# Substitutions in a nanobody against an HD superfamily hydrolase

## The starting design

The starting design is a 114-residue nanobody (VHH), modelled against a patch of helices and loops on an HD superfamily hydrolase from Blautia sp. BCRC 81119. All structures and outcomes here are computed predictions, untested by experiment.

Target sequence: MESGNEGVKTELSEDIPQEYRDLVSDILQNEDFLKLRLYRQHNWSNRLMHSINVSYMSWYLAKKWHCNKKVAARAGLLHDFCLFDFHEKPPTGEHQAFFHPKAAAENSIEYFHVSERERSAILTHMFPLGPIPKNKEAWIITLADKICATAELCSITIALARKGRVRIAIS

Starting nanobody sequence: QVQLVESGGGLVQVGGSLRLSCVVSGSTFSGVLMGWYRQAPGKRREMVADINSREQAVYAGSVKGRFTISRDNAKKTSYLQMNNVKPEDTGVYYCRLYGFRIYWGQGTQVTVSS

This is the structural model for those sequences.
């Protein structure tokens, strides 16, 4: 069997609605954002795969609940955009529940000029370990993050924005 | 105050080897992502390699199989081993640290000659 190159390859399913693709394509083309694949989550999952799953679930829920789909998709995708190992002590001395949401929000503004509504959602995604969500989309991504993290911890593979029931890109 | 100091650059013949070092001071090292970038004259700075705190590495396609990135957490140092160098590897090599903020070194010149 021919081995592929190193690194995790993630692709969106061809069946993904164009509406969703249009909301997130700039983020998914950013080389620094794609480095999230270097951070392992639970089991075989990585932070990039986790972020895509949270983004798509949040978009879907926002669509069903008539909330802001753009805010949900983008804030969900960017909620963990911090190129720091979450198992290490933050340089600020803060608990990770406060450090990485602030770092992700700051990076999201710098890289993608996210809206205040998106920033607020990113800042509160660790509730109840951090600040209380202040808008509907912030609650949505907080919920989606917990669902995806729980599935990953239970060894349930999720590929919400990818074709088929489960899809894993081999690094 | 965070400082990144590159060293080990210089003149190397085609097919030869060179080892670059980047020493980090003024910051925690154990959780950060370390990278090496390069810039040829008249071109944009491009990624060469990144290595995370667990020593997992990613390489640009043009250097894969020839370059190896590594790190020594005790010495707060990142290394780039450049083997089988080619003329297109000529440029200024920059060390990059990504923790809470992005930091760059001042760069070290690598020149590949025939």
């Amino acid at each position: 069997m021919e081995s592929g190159n190193e690194g995790v390859k993630t692709e969106l399913s061809e069946d993904i609605p164009q509406e969703y693709r249009d909301l997130v394509s700039d983020i998914l083309q950013n080389e620094d954002f794609l480095k999230l694949r270097l951070y392992r989550q639970h089991n075989w999952s990585n932070r990039l795969m986790h972020s895509i799953n949270v983004s798509y679930m949040s978009w879907y829920l926002a669509k069903k609940w008539h909330c802001n789909k753009k805010v949900a998709a983008r804030a969900g995708l960017l909620h963990d955009f911090c190129l720091f190992d979450f198992h290490e002590k933050p340089p600020t001395g803060e608990h990770q529940a406060f450090f990485h949401p602030k770092a992700a929000a700051e990076n999201s503004i710098e890289y993608f000029h996210v809206s205040e509504r998106e920033r607020s959602a990113i800042l509160t995604h660790m509730f109840p370990l951090g600040p209380i969500p202040k808008n509907k989309e912030a609650w949505i991504i907080t919920l989606a993050d917990k669902i995806c993290a729980t599935a990953e911890l239970c060894s349930i593979t999720i590929a919400l924005a990818r074709k088929g029931r489960v899809r894993i890109a081999i690094s | 105050q965070v400082q990144l100091v590159e060293s080990g650059g210089g003149l190397v013949q085609v097919g030869g080897s060179l080892r670059l070092s980047c020493v980090v001071s003024g910051s925690t090292f154990s959780g950060v992502l370390m990278g090496w970038y390069r810039q040829a004259p008249g071109k944009r700075r491009e990624m060469v390699a990144d290595i995370n705190s667990r020593e997992q590495a990613v390489y640009a396609g043009s250097v894969k199989g020839r370059f190896t990135i590594s790190r020594d957490n005790a010495k707060k140092t990142s290394y780039l081993q450049m083997n089988n160098v080619k003329p297109e590897d000529t440029g200024v090599y920059y060390c990059r640290l990504y923790g809470f903020r992005i930091y760059w070194g001042q760069g070290t010149q690598v020149t590949v000659s025939s």

Residues are numbered sequentially along each chain, not by an antibody scheme.

The binder's CDR1 lies along a target loop running from Leu83 to Pro91. CDR2 meets target Lys35, Leu38 and Asp85, and framework Tyr37 also hydrogen-bonds to that lysine. CDR3 reaches the target's helical residues Phe99, Ala103 and Tyr111, while its arginines form salt bridges with target Asp32 and Glu106.

Each variant is built on the best design so far, called the incumbent, and compared with it.

## D50K

Binder Asp50, in CDR2, rests against target Lys35 and forms a salt bridge with it. Lysine reverses the charge. As a variant of the incumbent, D50K is predicted to be a far weaker binder, and Asp50 stays.

The model cannot place this variant on the target with confidence, so there are no new contacts to interpret. The likely cause is that attraction to Lys35 has become repulsion.

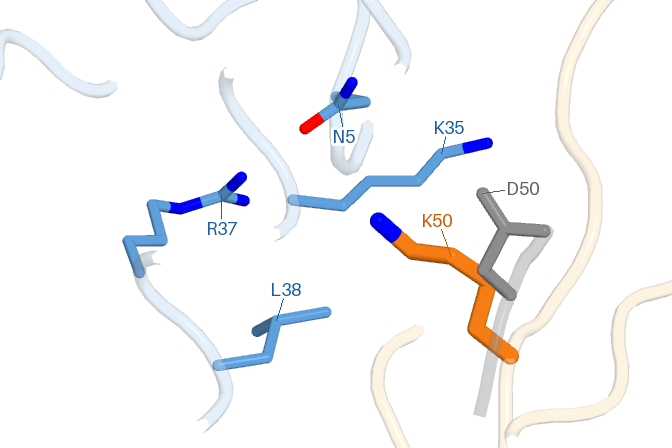
D50K near target Lys35, Arg37 and Leu38, with the old side chain in gray, the new one in orange and target residues in blue. Throughout, dashed lines are the polar contacts of just the one model drawn; some don't hold up in repeat predictions, and the text doesn't count them.

## F100W

Binder Phe100, in CDR3, lies against target Phe99, Ala103 and Glu106. Tryptophan offers a larger aromatic surface. The model suggests that F100W leaves affinity about where it was, so the incumbent stands.

Trp100 still meets Phe99 and Ala103 but loses Glu106. The larger ring apparently finds nothing more to hold.

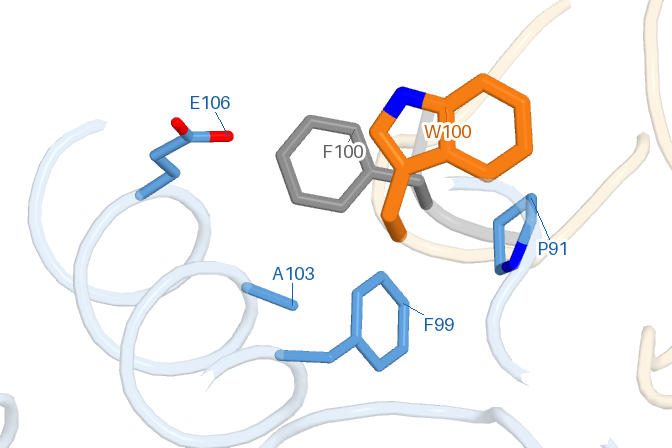
F100W beside target Pro91, Phe99, Ala103 and Glu106.

## L33Y

Binder Leu33, in CDR1, nestles against target Lys35 and Leu83. Tyrosine is longer, flatter and tipped with a hydroxyl. According to the structural model, L33Y decreases binding, and it is dropped.

Tyr33 contacts target Leu38 and Tyr39 instead, and binder Arg54 gains a salt bridge with target Asp85. These gains seem not to repay the loss of leucine's fit: new contacts need not mean a better interface.

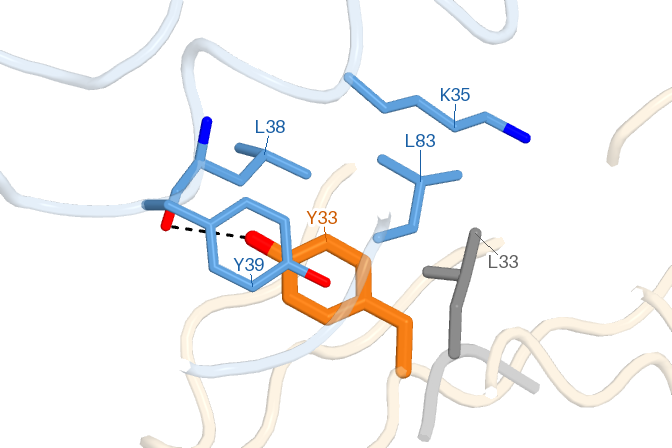
L33Y among target Lys35, Leu38, Tyr39 and Leu83.

## Y98L

Binder Tyr98, in CDR3, leans on target Leu83. Leucine replaces its ring with a smaller aliphatic group. With Y98L in place, predicted binding stays roughly level, and Tyr98 is retained.

Leu98 preserves the Leu83 contact, which may be why it is tolerated. Elsewhere, binder Asn52 gains contact with target Tyr39, and binder Arg54 pairs with target Asp85. However, binder Ser53 no longer rests against that aspartate, and binder Asp50 nears the like-charged target Asp32. These changes may cancel out.

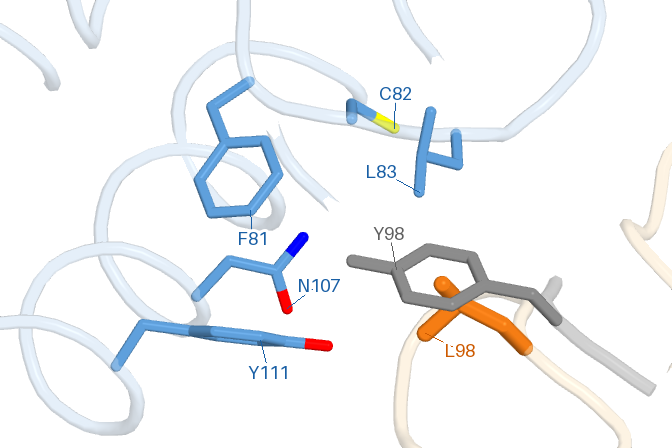
Y98L with target Leu83, Asn107 and Tyr111.

## N52T

Binder Asn52, in CDR2, hydrogen-bonds to the backbone of target Leu38. Threonine is shorter and branched, with a methyl group beside its hydroxyl. The N52T variant is predicted to associate with the target more readily, and it becomes the incumbent.

Thr52 sits against Leu38 without the hydrogen bond, while binder Ser53 loses its packing against target Asp85. A partly nonpolar side chain plausibly suits the leucine better than an amide, which must give up bonds to water to make one at the interface.

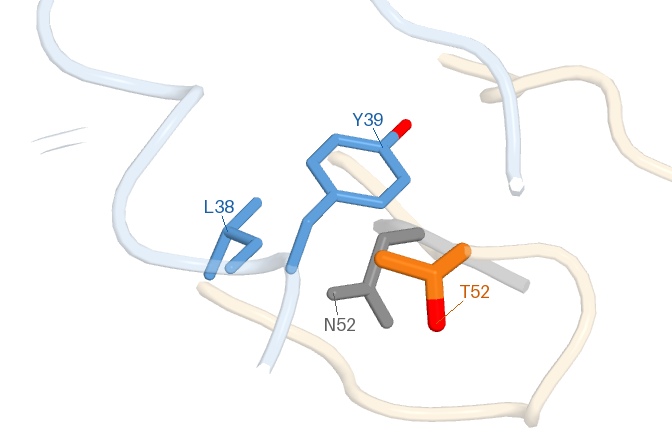
N52T next to target Leu38 and Tyr39.

## T28G

In the incumbent, now carrying N52T, Thr28 of CDR1 touches target Pro91. Glycine removes the side chain. If T28G is engineered into this binder, the target is expected to find it an essentially unchanged partner, so Thr28 stays.

Gly28 only grazes Pro91, suggesting that the threonine contact contributes little.

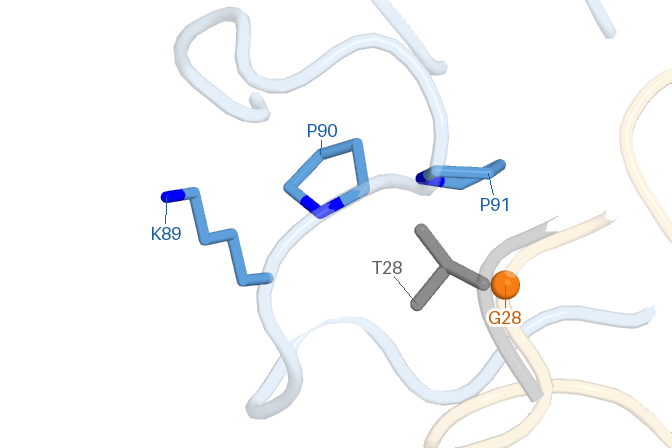
T28G alongside target Lys89, Pro90 and Pro91.

## F100S

Binder Phe100 now contacts target Lys102 as well as Phe99, Ala103 and Glu106. Serine trades its ring for a small polar group. F100S is predicted to be about as effective a binder as the incumbent and is not carried forward.

Ser100 keeps only the Phe99 contact. The contacts do not explain why so much packing can be lost at no evident cost.

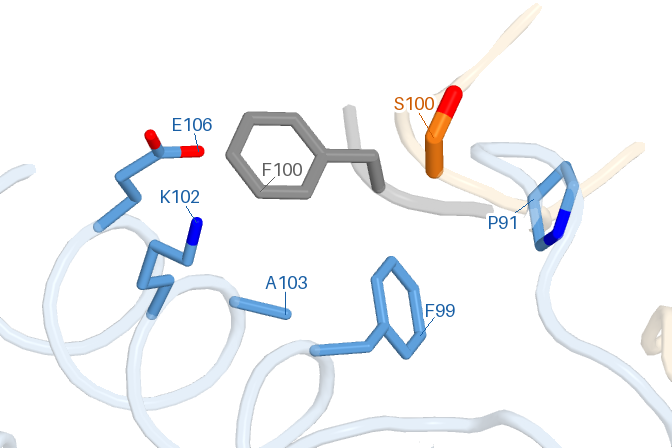
F100S with target Phe99, Lys102, Ala103 and Glu106.

## F100L

Leucine offers a nonaromatic but hydrophobic replacement for binder Phe100, facing the same target patch from Phe99 to Glu106. The model suggests that F100L leaves affinity much as before, and the incumbent holds.

Leu100 touches target Phe99 and Ala103. Since tryptophan, serine and leucine all perform like phenylalanine, this position seems to demand no particular side chain.

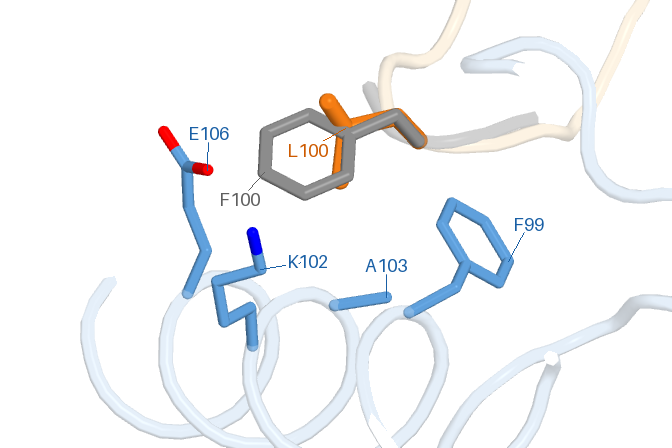
F100L facing target Phe99, Lys102, Ala103 and Glu106.

## I102V

Binder Ile102, in CDR3, rests on target Tyr111. Valine is one carbon smaller. According to the structural model, I102V leaves binding essentially unaffected, and Ile102 remains.

Val102 hardly reaches the tyrosine, so close contact here is probably dispensable.

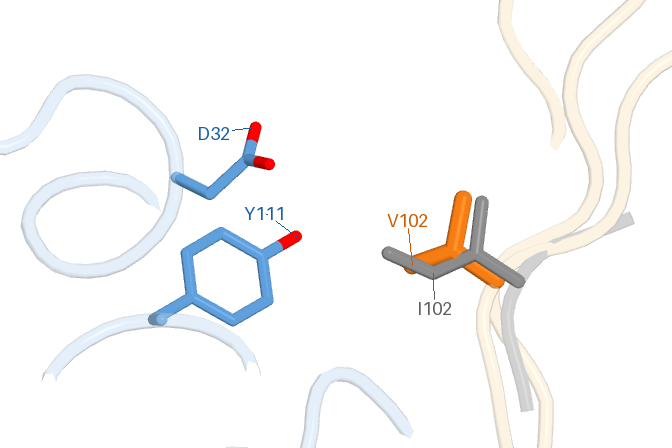
I102V near target Asp32 and Tyr111.

## S30T

Binder Ser30, in CDR1, hydrogen-bonds to target Glu88 in the starting design, but in the incumbent it merely brushes Phe84, Glu88 and Lys89. Threonine adds a methyl group. With S30T in place, computed binding stays about level, and the substitution is set aside.

Thr30 settles against Glu88. Such a small contact with a flexible, charged side chain probably offers little.

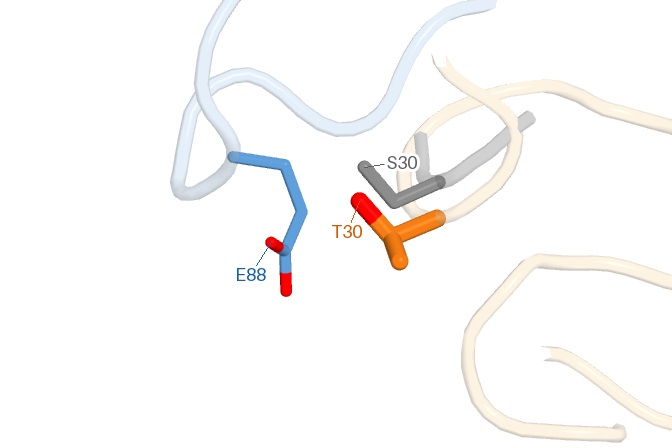
S30T beside target Glu88.

## S30D

Aspartate puts a negative charge where binder Ser30 skims target Phe84, Glu88 and Lys89. The S30D variant is predicted to associate about as readily as the incumbent, which is kept.

Asp30 lies near the like charge of Glu88 without an evident penalty. Water may screen the pair, or the side chains may have room to adjust. Together with S30T, this suggests a loosely engaged position.

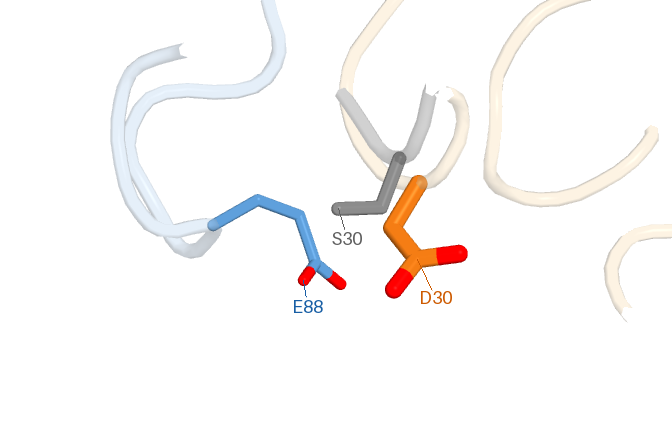
S30D beside target Glu88.

## G31Q

Binder Gly31, in CDR1, makes a main-chain hydrogen bond with the backbone of target Asp85. Glutamine introduces a long polar side chain. If G31Q is engineered into this binder, the target is expected to find it a looser partner, so it is not adopted.

Gln31 keeps the backbone bond and touches target Glu88. However, binder Val32 loses contact with target Phe84, and binder Ser53 loses its hydrogen bond to Asp85. Glutamine may disturb its neighbours while offering too little in return.

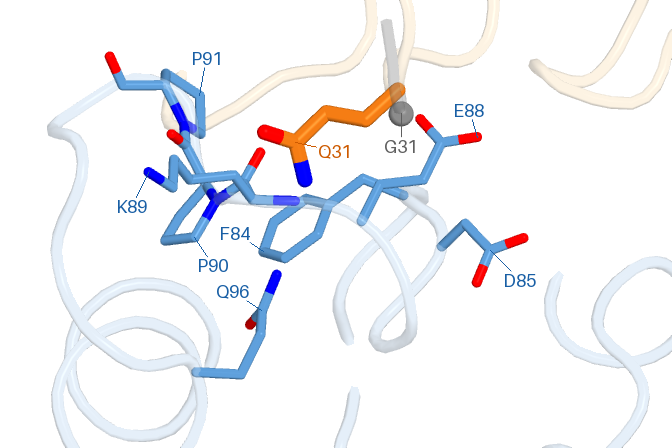
G31Q with target Phe84, Asp85, Glu88 and nearby residues.

## V32R

Binder Val32, in CDR1, lies against target Phe84. Arginine is much longer and positively charged. V32R is predicted to be a roughly equally effective binder, and Val32 stays.

Arg32 maintains the Phe84 contact, perhaps through its aliphatic stem. Binder Leu33 regains the contact with target Lys35 seen at the start and adds a backbone hydrogen bond with target Leu83, while binder Phe100 loses target Lys102. Covering Phe84 may matter more than which side chain does it.

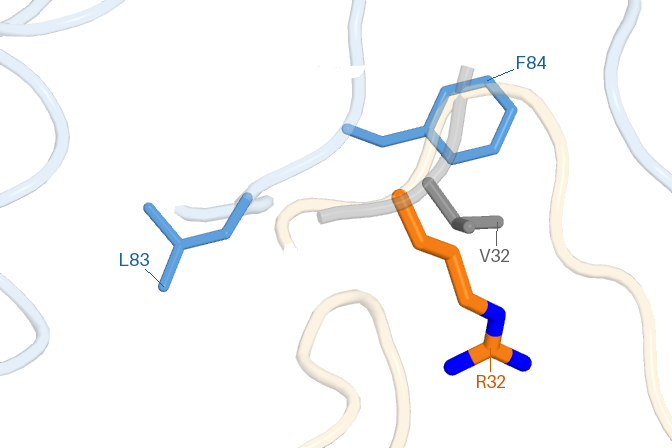
V32R next to target Leu83 and Phe84.

## G31I

Isoleucine places a branched hydrophobic side chain at binder Gly31, whose backbone bonds to that of target Asp85. The model suggests that G31I leaves affinity higher than before. It joins N52T in the new incumbent.

Ile31 gives up the backbone bond and fits against target Phe84 and Glu88. Binder Leu33 gains contacts with target Lys35 and Leu38, plus a backbone hydrogen bond with Leu83. Binder Ser53 loses its bond to Asp85, and binder Phe100 loses target Lys102 and Glu106.

Bulk alone cannot explain the gain, given the result with glutamine. The likelier reason is that isoleucine adds nonpolar cover to Phe84, whereas the glutamine variant loses some. The new backbone bond may help, although it also appears in V32R without a net benefit.

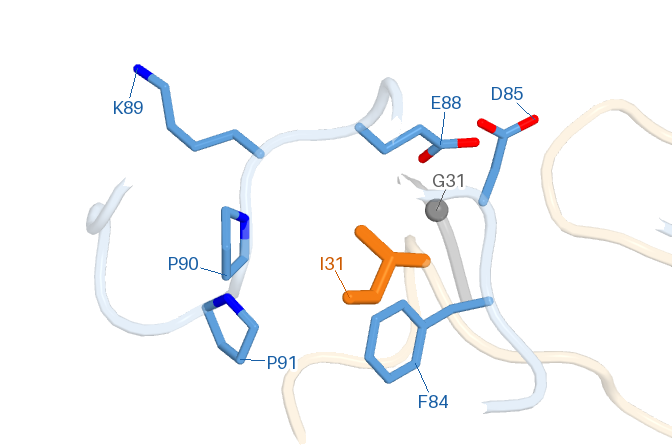
G31I with target Phe84, Asp85, Glu88 and nearby residues.

## Y98W

In this incumbent, binder Tyr98 lies against target Lys35 and Leu83 and hydrogen-bonds to the lysine. Tryptophan widens the ring and removes the hydroxyl. According to the structural model, Y98W sharply decreases binding, so Tyr98 stays.

Trp98 touches both residues, but the hydrogen bond is gone and the nanobody moves on the target. Binder Leu33 loses its backbone bond with Leu83, binder Ser30 replaces Ser53 in bonding to target Glu88, and binder Phe100 trades target Ala103 for Pro90. Leucine also lacks the hydroxyl and is tolerated, albeit in the starting design, so excess bulk is the more probable cause.

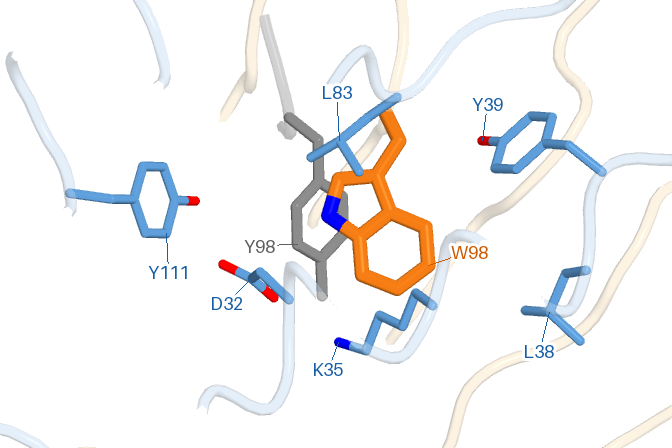
Y98W among target Asp32, Lys35, Leu38, Tyr39, Leu83 and Tyr111.

## The final design: G31I+N52T

The best design overall is G31I+N52T. It is predicted to bind far better than the starting design, and its interface is modelled with confidence.

Final nanobody sequence: QVQLVESGGGLVQVGGSLRLSCVVSGSTFSIVLMGWYRQAPGKRREMVADITSREQAVYAGSVKGRFTISRDNAKKTSYLQMNNVKPEDTGVYYCRLYGFRIYWGQGTQVTVSS

In this complex, binder Thr52 rests against target Tyr39, leaving target Leu38 to binder Leu33 and Val58. Binder Ser53 hydrogen-bonds to target Glu88, and binder Arg54 forms a salt bridge with target Asp85.

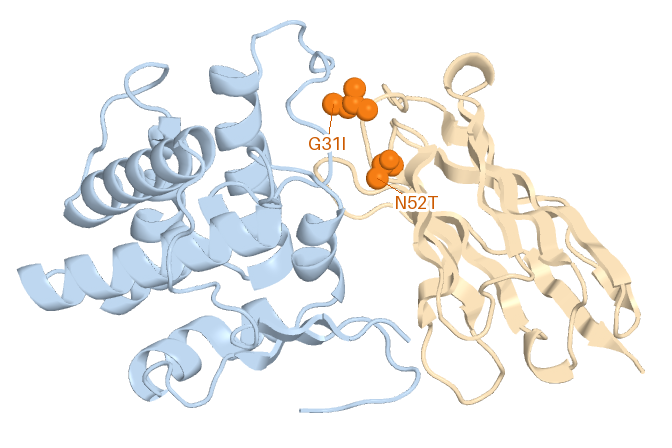
The whole G31I+N52T complex, with the target in pale blue, the binder in pale orange and the substituted side chains as orange spheres.

## What this target wants from a binder

The predictions favor a close fit around target Lys35, Leu38, Tyr39, Leu83 and Phe84. On the binder, that means a branched hydrophobic residue at 31, leucine at 33, an acidic partner for target Lys35 at 50, and a compact threonine at 52. Tyrosine suits position 98, where leucine also serves in the starting design.

Binder positions 28, 30, 32, 100 and 102 tolerate the substitutions tried, but none brings a predicted gain. The predictions weigh against glutamine at 31 and tyrosine at 33, and most heavily against lysine at 50 and the bulk of tryptophan at 98.